# Designing a minibinder against an archaeal VapC toxin

The target is an archaeal VapC family toxin from a type II toxin-antitoxin system: MSKRKIEGIIDASTFYPLLKKVGKSAASLLTRLAILDLTKYELGNVIWKEHMLGLIDDWKNCIENWSKIIEEMQTYSIKIQHLKYVENIAIERNLTFYDASYIYVSEANNLKLITLDEDMLNKCKNSISLDKFLIEHP

The starting design is a 74-residue minibinder: MSEADRRRARRRARRARLGLPVNEEADLLIGYALAYGVSEDDADAGLRRYAATGDFDEFNAVIEENGDDFFFFL

This is the structural model for those sequences.
Amino acid sequence: MSKRKIEGIIDASTFYPLLKKVGKSAASLLTRLAILDLTKYELGNVIWKEHMLGLIDDWKNCIENWSKIIEEMQTYSIKIQHLKYVENIAIERNLTFYDASYIYVSEANNLKLITLDEDMLNKCKNSISLDKFLIEHP
Amino acid sequence: MSEADRRRARRRARRARLGLPVNEEADLLIGYALAYGVSEDDADAGLRRYAATGDFDEFNAVIEENGDDFFFFL
Repeated sequence: MSKRKIEGIIDASTFYPLLKKVGKSAASLLTRLAILDLTKYELGNVIWKEHMLGLIDDWKNCIENWSKIIEEMQTYSIKIQHLKYVENIAIERNLTFYDASYIYVSEANNLKLITLDEDMLNKCKNSISLDKFLIEHP
Repeated sequence: MSEADRRRARRRARRARLGLPVNEEADLLIGYALAYGVSEDDADAGLRRYAATGDFDEFNAVIEENGDDFFFFL
């Protein structure tokens, strides 16, 4: 019985572009990726915003479909005793606490951080752009 | 036990009866296919093809043939 090997963590803003760009073939990539427990809140907020802008009509179906994927993904969380380390990253690197949470998990677990965010690309040693990640995982 | 845990257990029990993989990789592959609107029967068939060949393209083909086109369009 094999255990899934996680190679990277993906932030919410990059998760949509990944699925949009790769589409139905993305399943194999997702087996090697993790998210944060924060990620489901960020995705829920995106769907709410897109609905309010008139870009999504059937938000209930959209939430249901995202849930089927998210519930099976490897998910990391920040333990209470580690909040100070996330805060230090946010302050020292001039990032939001939310971005610092992704960077903390990436660096603490030696996982790549797949992101489109230029601040995270410049400020996280383990970061890789979406396009470069896709080239390495055709 | 959460609702997600109960769904996963039911899907795993079904796959066990069908002689299909019950690992975490299979959980995600099935979930992804279901998110595209693929029926559980078709998703299981795609998983069987992938398990037999080791080729992810066999699984992806099931989603391409049977899945919705743009459920993630945001």

The site is mostly helical. Binder helix 2 lies across a largely hydrophobic patch that includes target Ala27, Leu30 and Ile69, while arginines on helix 1 face target Glu71 and Glu72. Helix 4 passes target Lys24 and Ser25, and the binder's tail loop reaches toward target Tyr16 and Trp66.

Every structure and effect described here comes from a computed prediction of the interface, with nothing measured. Each round edits the best binder so far, called the reference.

1. What happens with valine in place of Ile63 and glutamine in place of Leu74? The design ranks about the same, and the reference stays. On helix 4, the smaller valine still rests against target Lys24. At the tail's tip, glutamine gives up leucine's contacts with target Tyr16 and Ile56 and finds no lasting partner, which suggests that those contacts are dispensable here.

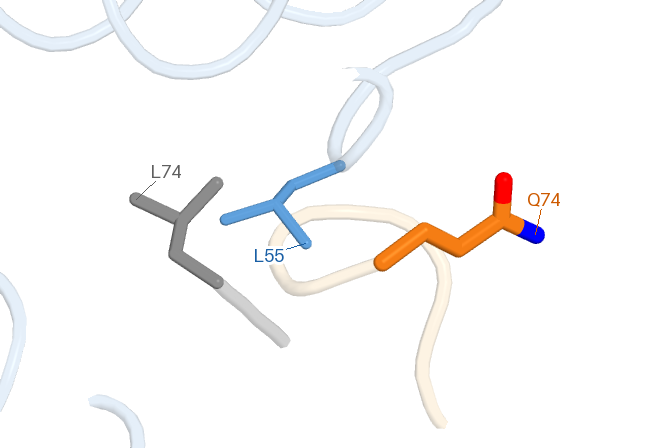
Glutamine (orange) in place of Leu74 (gray) near target Leu55 (blue), with the old binder laid onto the new pose. Only one of the repeated predictions is pictured each time, with dashes for its possible hydrogen bonds; the text follows the consensus of the predictions, so the two can differ.

2. How does the binder fare with leucine in place of Arg11 and phenylalanine in place of Tyr32? Predicted affinity falls sharply. The edits remove the charge that pairs with target Glu71 and the hydroxyl that bonds to the backbone of target Gly23. The variant cannot be placed reliably on the target, so there are no new contacts to tell us which loss matters.

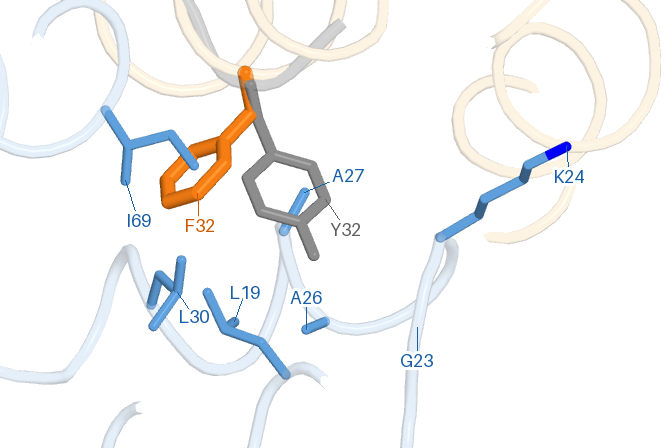
Phenylalanine in place of Tyr32, laid onto the earlier pose near target Gly23, Leu30 and Ile69.

3. What if phenylalanine in place of Tyr32 comes with alanine in place of Gly31? This is a better predicted binder, and it becomes the reference. Phe32 lets go of target Leu19 and Gly23 but stays among target Lys24, Ala26, Ala27, Leu30 and Ile69. Where glycine only grazes target Lys68, alanine meets target Glu72 and may also steady helix 2. Binder Arg11 loses its salt bridge here too, so that loss alone seems a poor explanation for round 2.

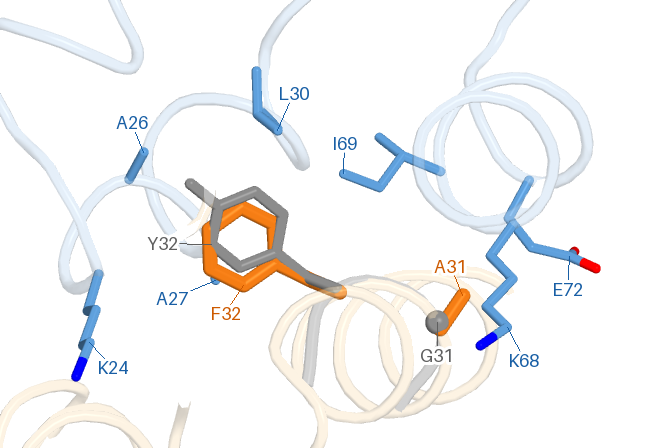
Phenylalanine in place of Tyr32 and alanine in place of Gly31, with target Leu30, Ile69 and Glu72.

4. What follows from leucine in place of Ala4 and tyrosine in place of Ala31? The design ranks far worse. Leu4, on helix 1, reaches target Glu72, and Tyr31 adds hydrogen bonds to target Glu71 and the backbone of target Lys68. But the binder shifts, and its Arg8 loses a bond to the backbone of target Glu71. The added bulk may not fit the original seating.

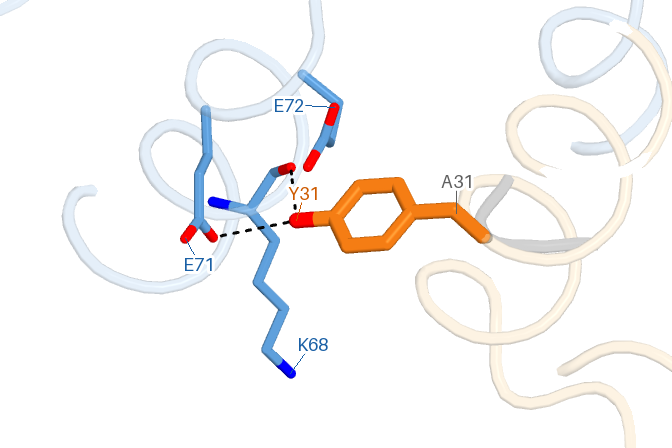
Tyrosine in place of Ala31 beside target Lys68, Glu71 and Glu72, with the old binder overlaid.

5. What do valine in place of Ala51 and glutamine in place of Leu74 do together? Predicted affinity rises, and both edits enter the reference. Position 51, on helix 3, has no stable contact with the target before or after. Gln74 settles against target Asp57, whereas leucine in the outgoing reference only brushes target Tyr16 and Leu55, and binder Phe71 gains target Trp66. The tail may sit better, though neither edit can be credited alone.

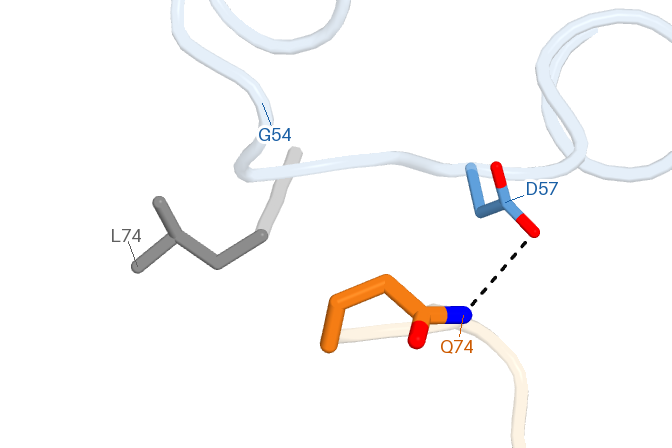
Glutamine in place of Leu74 near target Gly54 and Asp57, with the old binder overlaid.

6. Where do glycine in place of Asn23 and tryptophan in place of Phe32 take us? The variant is predicted to bind much worse. Loop position 23 stays at the fringe of the interface. Trp32 keeps phenylalanine's partners, adds target Leu19 and bonds to the backbone of target Lys24, while binder Gly67 loses its bond to that lysine. The larger ring may disturb its neighbours, or glycine may loosen the loop.

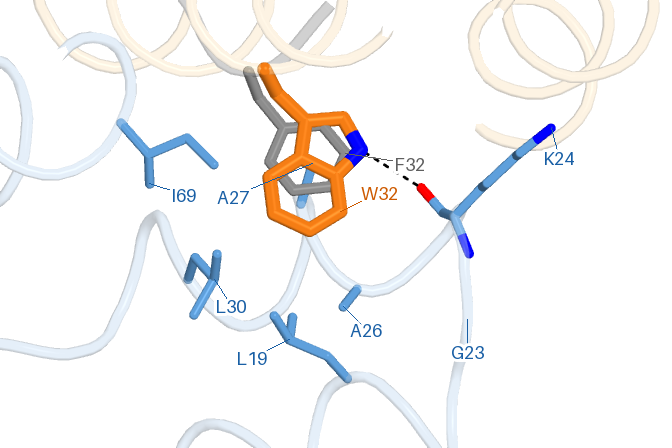
Tryptophan in place of Phe32 among target Leu19, Lys24, Leu30 and Ile69.

7. What about leucine in place of Arg8 and arginine in place of Ala31? The pair underperforms badly in silico. In the reference, Arg8 bonds to the backbone of target Glu71 and pairs with target Glu72, which Ala31 also touches. No trustworthy pose emerges for the variant, so we can only infer that a long arginine at 31 does not make up for the one removed, and perhaps crowds the site.

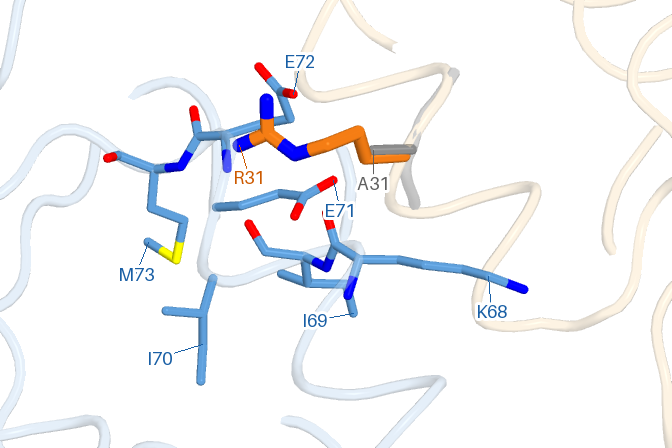
Arginine in place of Ala31, laid onto the earlier pose near target Lys68, Glu71 and Glu72.

8. How does tryptophan in place of Phe32 behave alongside phenylalanine in place of Ile63? The result is a much poorer predicted binder. Trp32 makes the same contacts as in round 6, and position 63 stays against target Lys24. Along helix 2, however, Ala31 loses target Glu72 and Ala35 loses target Asn65. Two setbacks with different partners suggest that tryptophan is too large here, although it is never tested alone.

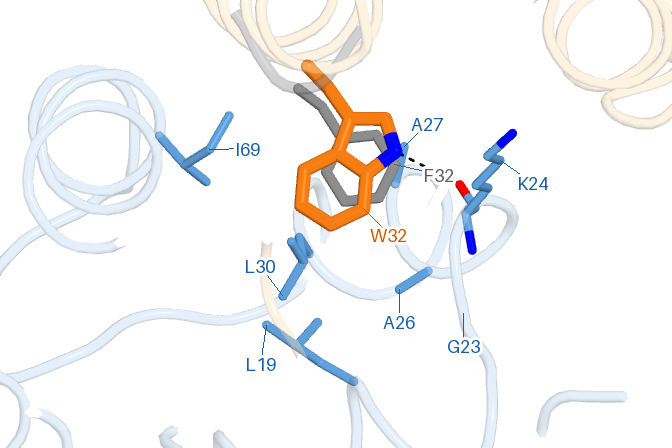
Tryptophan in place of Phe32, with target Lys24, Ala26, Ala27 and Leu30.

9. What would you expect from leucine in place of Gly67 and asparagine in place of Phe72, both in the tail? Predicted affinity falls. Leu67 touches target Lys20 but lacks glycine's backbone bond to target Lys24. Asn72 gives up the ring's contact with target Asn61 and merely skims target Leu55 through Asp58. Either the loss of glycine's flexibility or the loss of packing could be responsible.

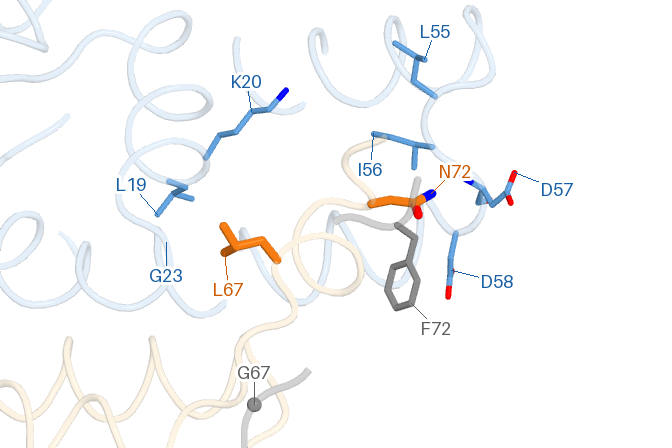
Asparagine in place of Phe72 and leucine in place of Gly67, with target Lys20 and Leu55 through Asp58.

10. And from glutamate in place of Phe70 and proline in place of Phe72? This design ranks far better and becomes the reference. Glu70 leaves the patch of target Leu19, Asn65, Trp66 and Ile69, and binder Phe73 takes it over, adding a backbone bond to target Trp66. Position 72 moves from target Asn61 to target Asn65, where proline both packs and forms a backbone bond. The tail has changed register, plausibly because proline restricts its shape while glutamate prefers solvent.

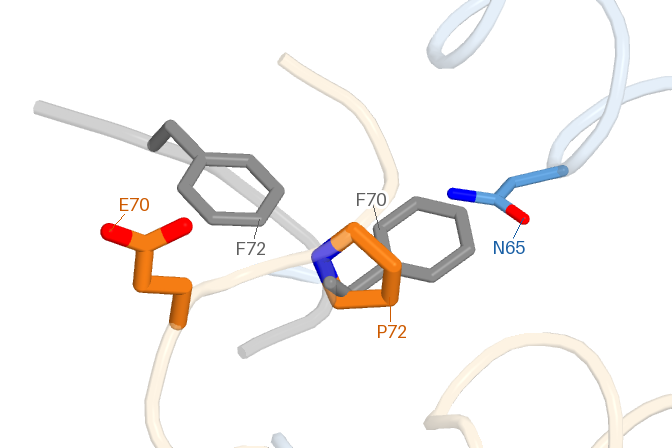
Proline in place of Phe72 and glutamate in place of Phe70, with target Asn65 and the old binder overlaid.

11. What comes of valine in place of Ile63 and proline in place of Phe71? Predicted affinity falls steeply. Val63 still meets target Lys24. Phe71 spans target Tyr16, Leu19 and Lys20, but proline reaches only the tyrosine, and the tail loses hydrogen bonds to target Trp66 and Lys20. Since valine appears in round 1 with little net effect, proline is the likelier cause.

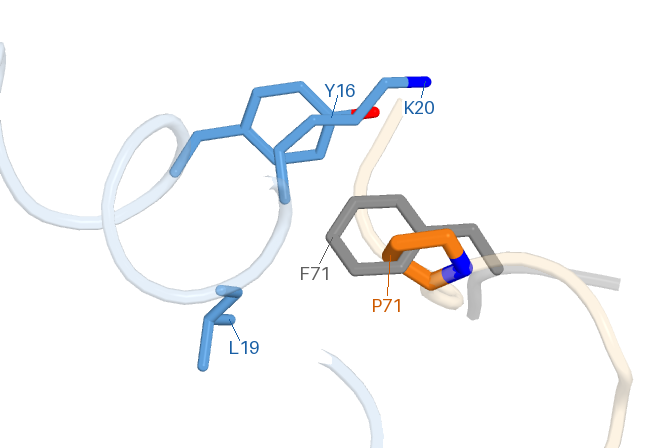
Proline in place of Phe71 beside target Tyr16, Leu19 and Lys20.

12. What if valine in place of Ile63 is paired with leucine in place of Gln74? The design ranks much worse. Position 63 again holds its contact with target Lys24. In this reference Gln74 hydrogen-bonds to target Tyr16 and Lys20, whereas leucine can only lean on the tyrosine, and binder Phe73 loses its bond to target Trp66. The rearranged tail seems to favor a polar tip, though valine may share the cost.

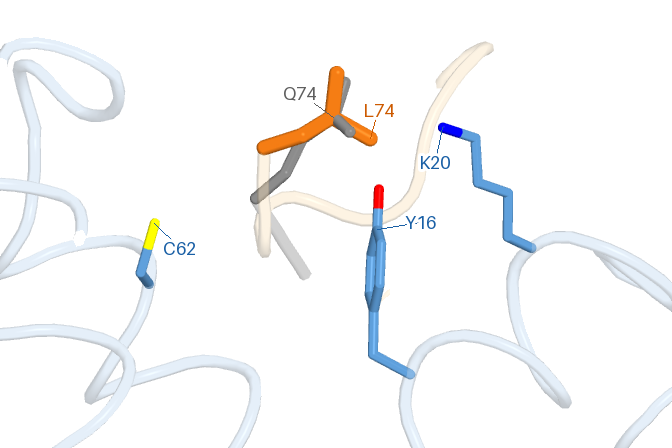
Leucine in place of Gln74, with target Tyr16, Lys20 and Cys62.

13. How does helix 2 take glutamine in place of Leu34 and lysine in place of Tyr36? The variant is predicted to bind far worse. Position 34 hardly reaches target Lys68 either way. Tyr36 lies against target Lys24, while its replacement makes only glancing contact and brings a like charge. That may explain why backbone bonds from binder Asp68 to target Lys24 and binder Pro72 to target Asn65 also disappear.

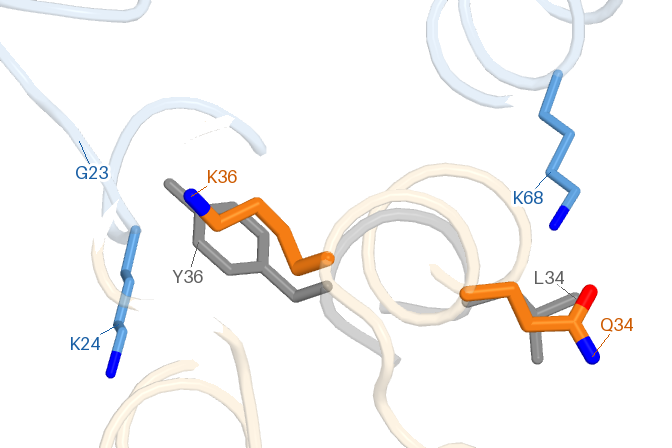
Lysine in place of Tyr36 and glutamine in place of Leu34, with target Gly23, Lys24 and Lys68.

14. What is the effect of tyrosine in place of Arg11 and valine in place of Asp27? The design underperforms by a wide margin in silico. Tyr11 loses arginine's faint contact with target Glu71. Val27 stays against target Glu72 and removes a close pairing of negative charges, which would ordinarily help. The contacts do not explain this result.

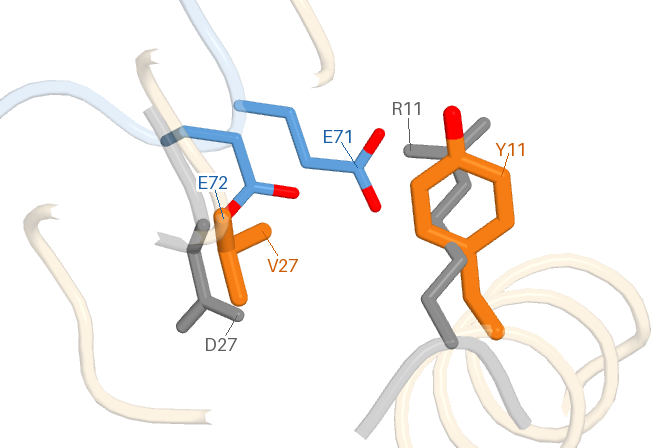
Valine in place of Asp27 and tyrosine in place of Arg11, with target Glu71 and Glu72.

15. How do serine in place of Ala4 and aspartate in place of Asn60 compare with the reference? Predicted affinity is essentially unchanged, and neither edit is kept. Serine's hydroxyl turns a marginal contact with target Glu71 into a hydrogen bond, and Asp60 sits against target Ser25 just as asparagine does. A bond at the edge of the site may gain little over bonding to water.

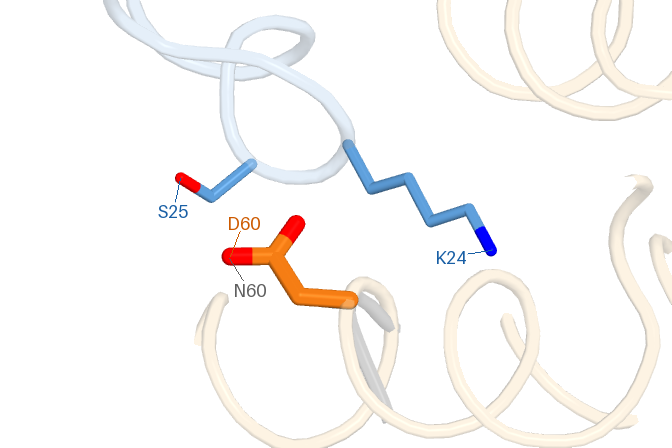
Aspartate in place of Asn60 near target Lys24 and Ser25.

16. What do we get with methionine in place of Arg7 and glutamine in place of Ile63? We get a far poorer predicted binder. Uncharged methionine loses the salt bridge to target Glu71 and finds nothing to replace it. Gln63 still touches target Lys24, but is more polar than isoleucine. The missing charge pair is the clearest suspect, though the two effects cannot be separated.

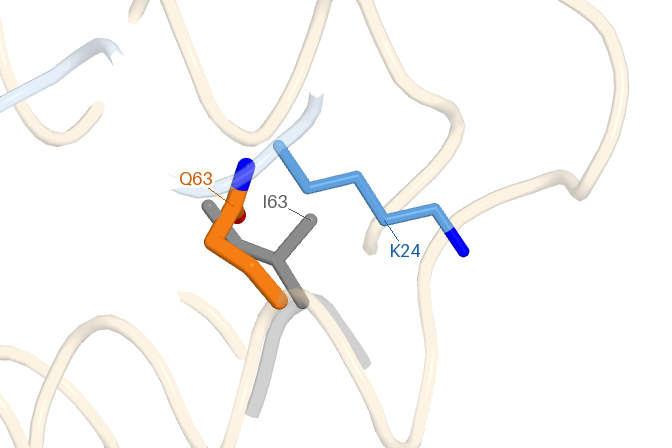
Glutamine in place of Ile63 beside target Lys24.

17. What happens with tyrosine in place of Phe32 and tryptophan in place of Phe73? Predicted affinity falls a long way. Tyr32 regains target Leu19 and the bond to the backbone of target Gly23, and Trp73 keeps all of phenylalanine's partners. Elsewhere, binder Asp27 loses its packing against target Glu72, binder Ala35 leaves target Asn65, and binder Gln74 loses its bond to target Lys20. Both enlarged rings touch target Leu19 and Ile69, so they may compete for room.

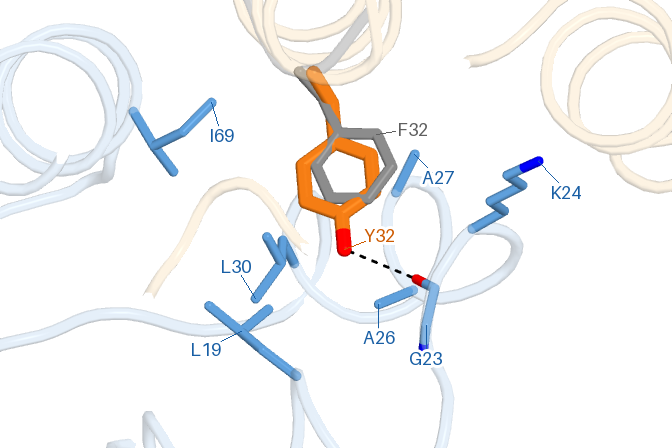
Tyrosine in place of Phe32 among target Leu19, Gly23, Leu30 and Ile69.

18. How about glutamine in place of both Glu25 and Tyr36, on helix 2? The pair ranks far worse. Gln25 keeps target Thr31 and adds target Met1, but Gln36 scarcely reaches target Lys24, and binder Gln74 loses its bond to target Lys20. Read with round 13, this suggests that the ring at 36 matters, since the setback recurs with an uncharged replacement.

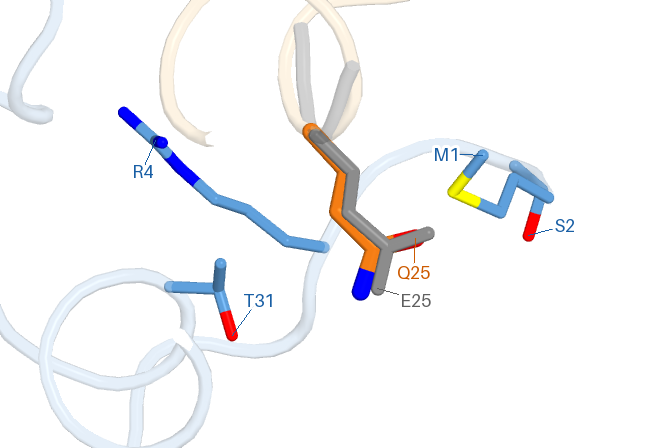
Glutamine in place of Glu25, with target Met1, Arg4 and Thr31.

19. What follows from arginine in place of Glu24 and aspartate in place of Asn60? The design ranks about level with the reference, which stays. Where binder Glu24 only brushes target Arg4, arginine bonds to the backbone of target Thr31 and touches the target's own Gln74. Binder Glu25 now pairs with target Arg4, and Asp60 remains against target Ser25. As in round 15, extra polar contacts at the rim seem to add little.

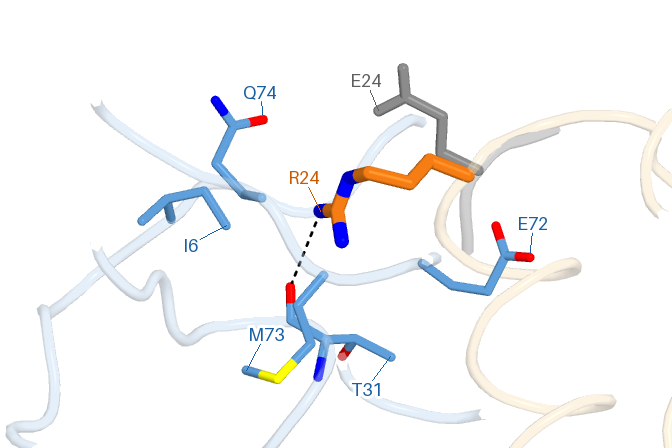
Arginine in place of Glu24 near target Thr31, Met73 and Gln74.

The best design overall is the one from round 10: MSEADRRRARRRARRARLGLPVNEEADLLIAFALAYGVSEDDADAGLRRYVATGDFDEFNAVIEENGDDEFPFQ

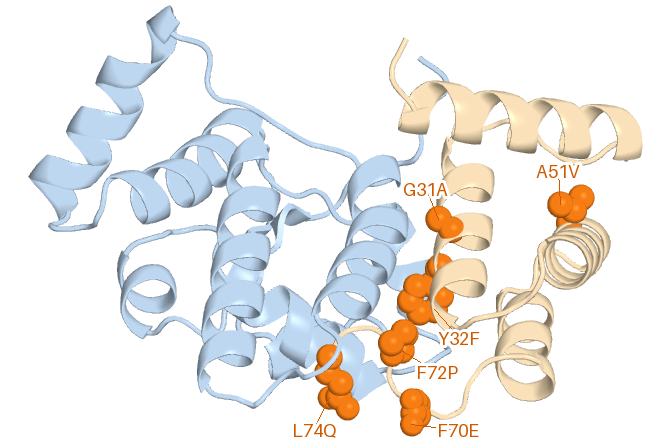
The final complex, with the target pale blue, the binder pale orange and side chains that differ from the start as orange spheres.

This design carries Ala31, Phe32, Val51, Glu70, Pro72 and Gln74. It ranks far better than the start, and its interface is predicted with confidence. Because the edits come in pairs, preferences at single positions remain inferences.

So what does this target want from a binder? On helix 2, the predictions favor a compact hydrophobic face: Leu28, Leu29 and Phe32 over target Ala27, Leu30 and Ile69, with a small alanine at 31. They favor positive charge at binder positions 7 and 8, opposite target Glu71 and Glu72. Around target Lys24, they favor the binder's aromatic Tyr36, aliphatic Ile63 and acidic Asp69, though the last is never varied. In the tail, they favor Glu70 with Pro72, phenylalanines at 71 and 73 to cover target Tyr16, Leu19 and Trp66, and a hydrogen-bonding glutamine at the tip.

The predictions weigh against bulky residues at binder position 31, larger rings at 32 and 73, removing the rings at 36 or 71, and neutralizing Arg7 or Arg8. They favor keeping the central packing and the tail's hydrogen bonds intact over collecting more contacts at the rim.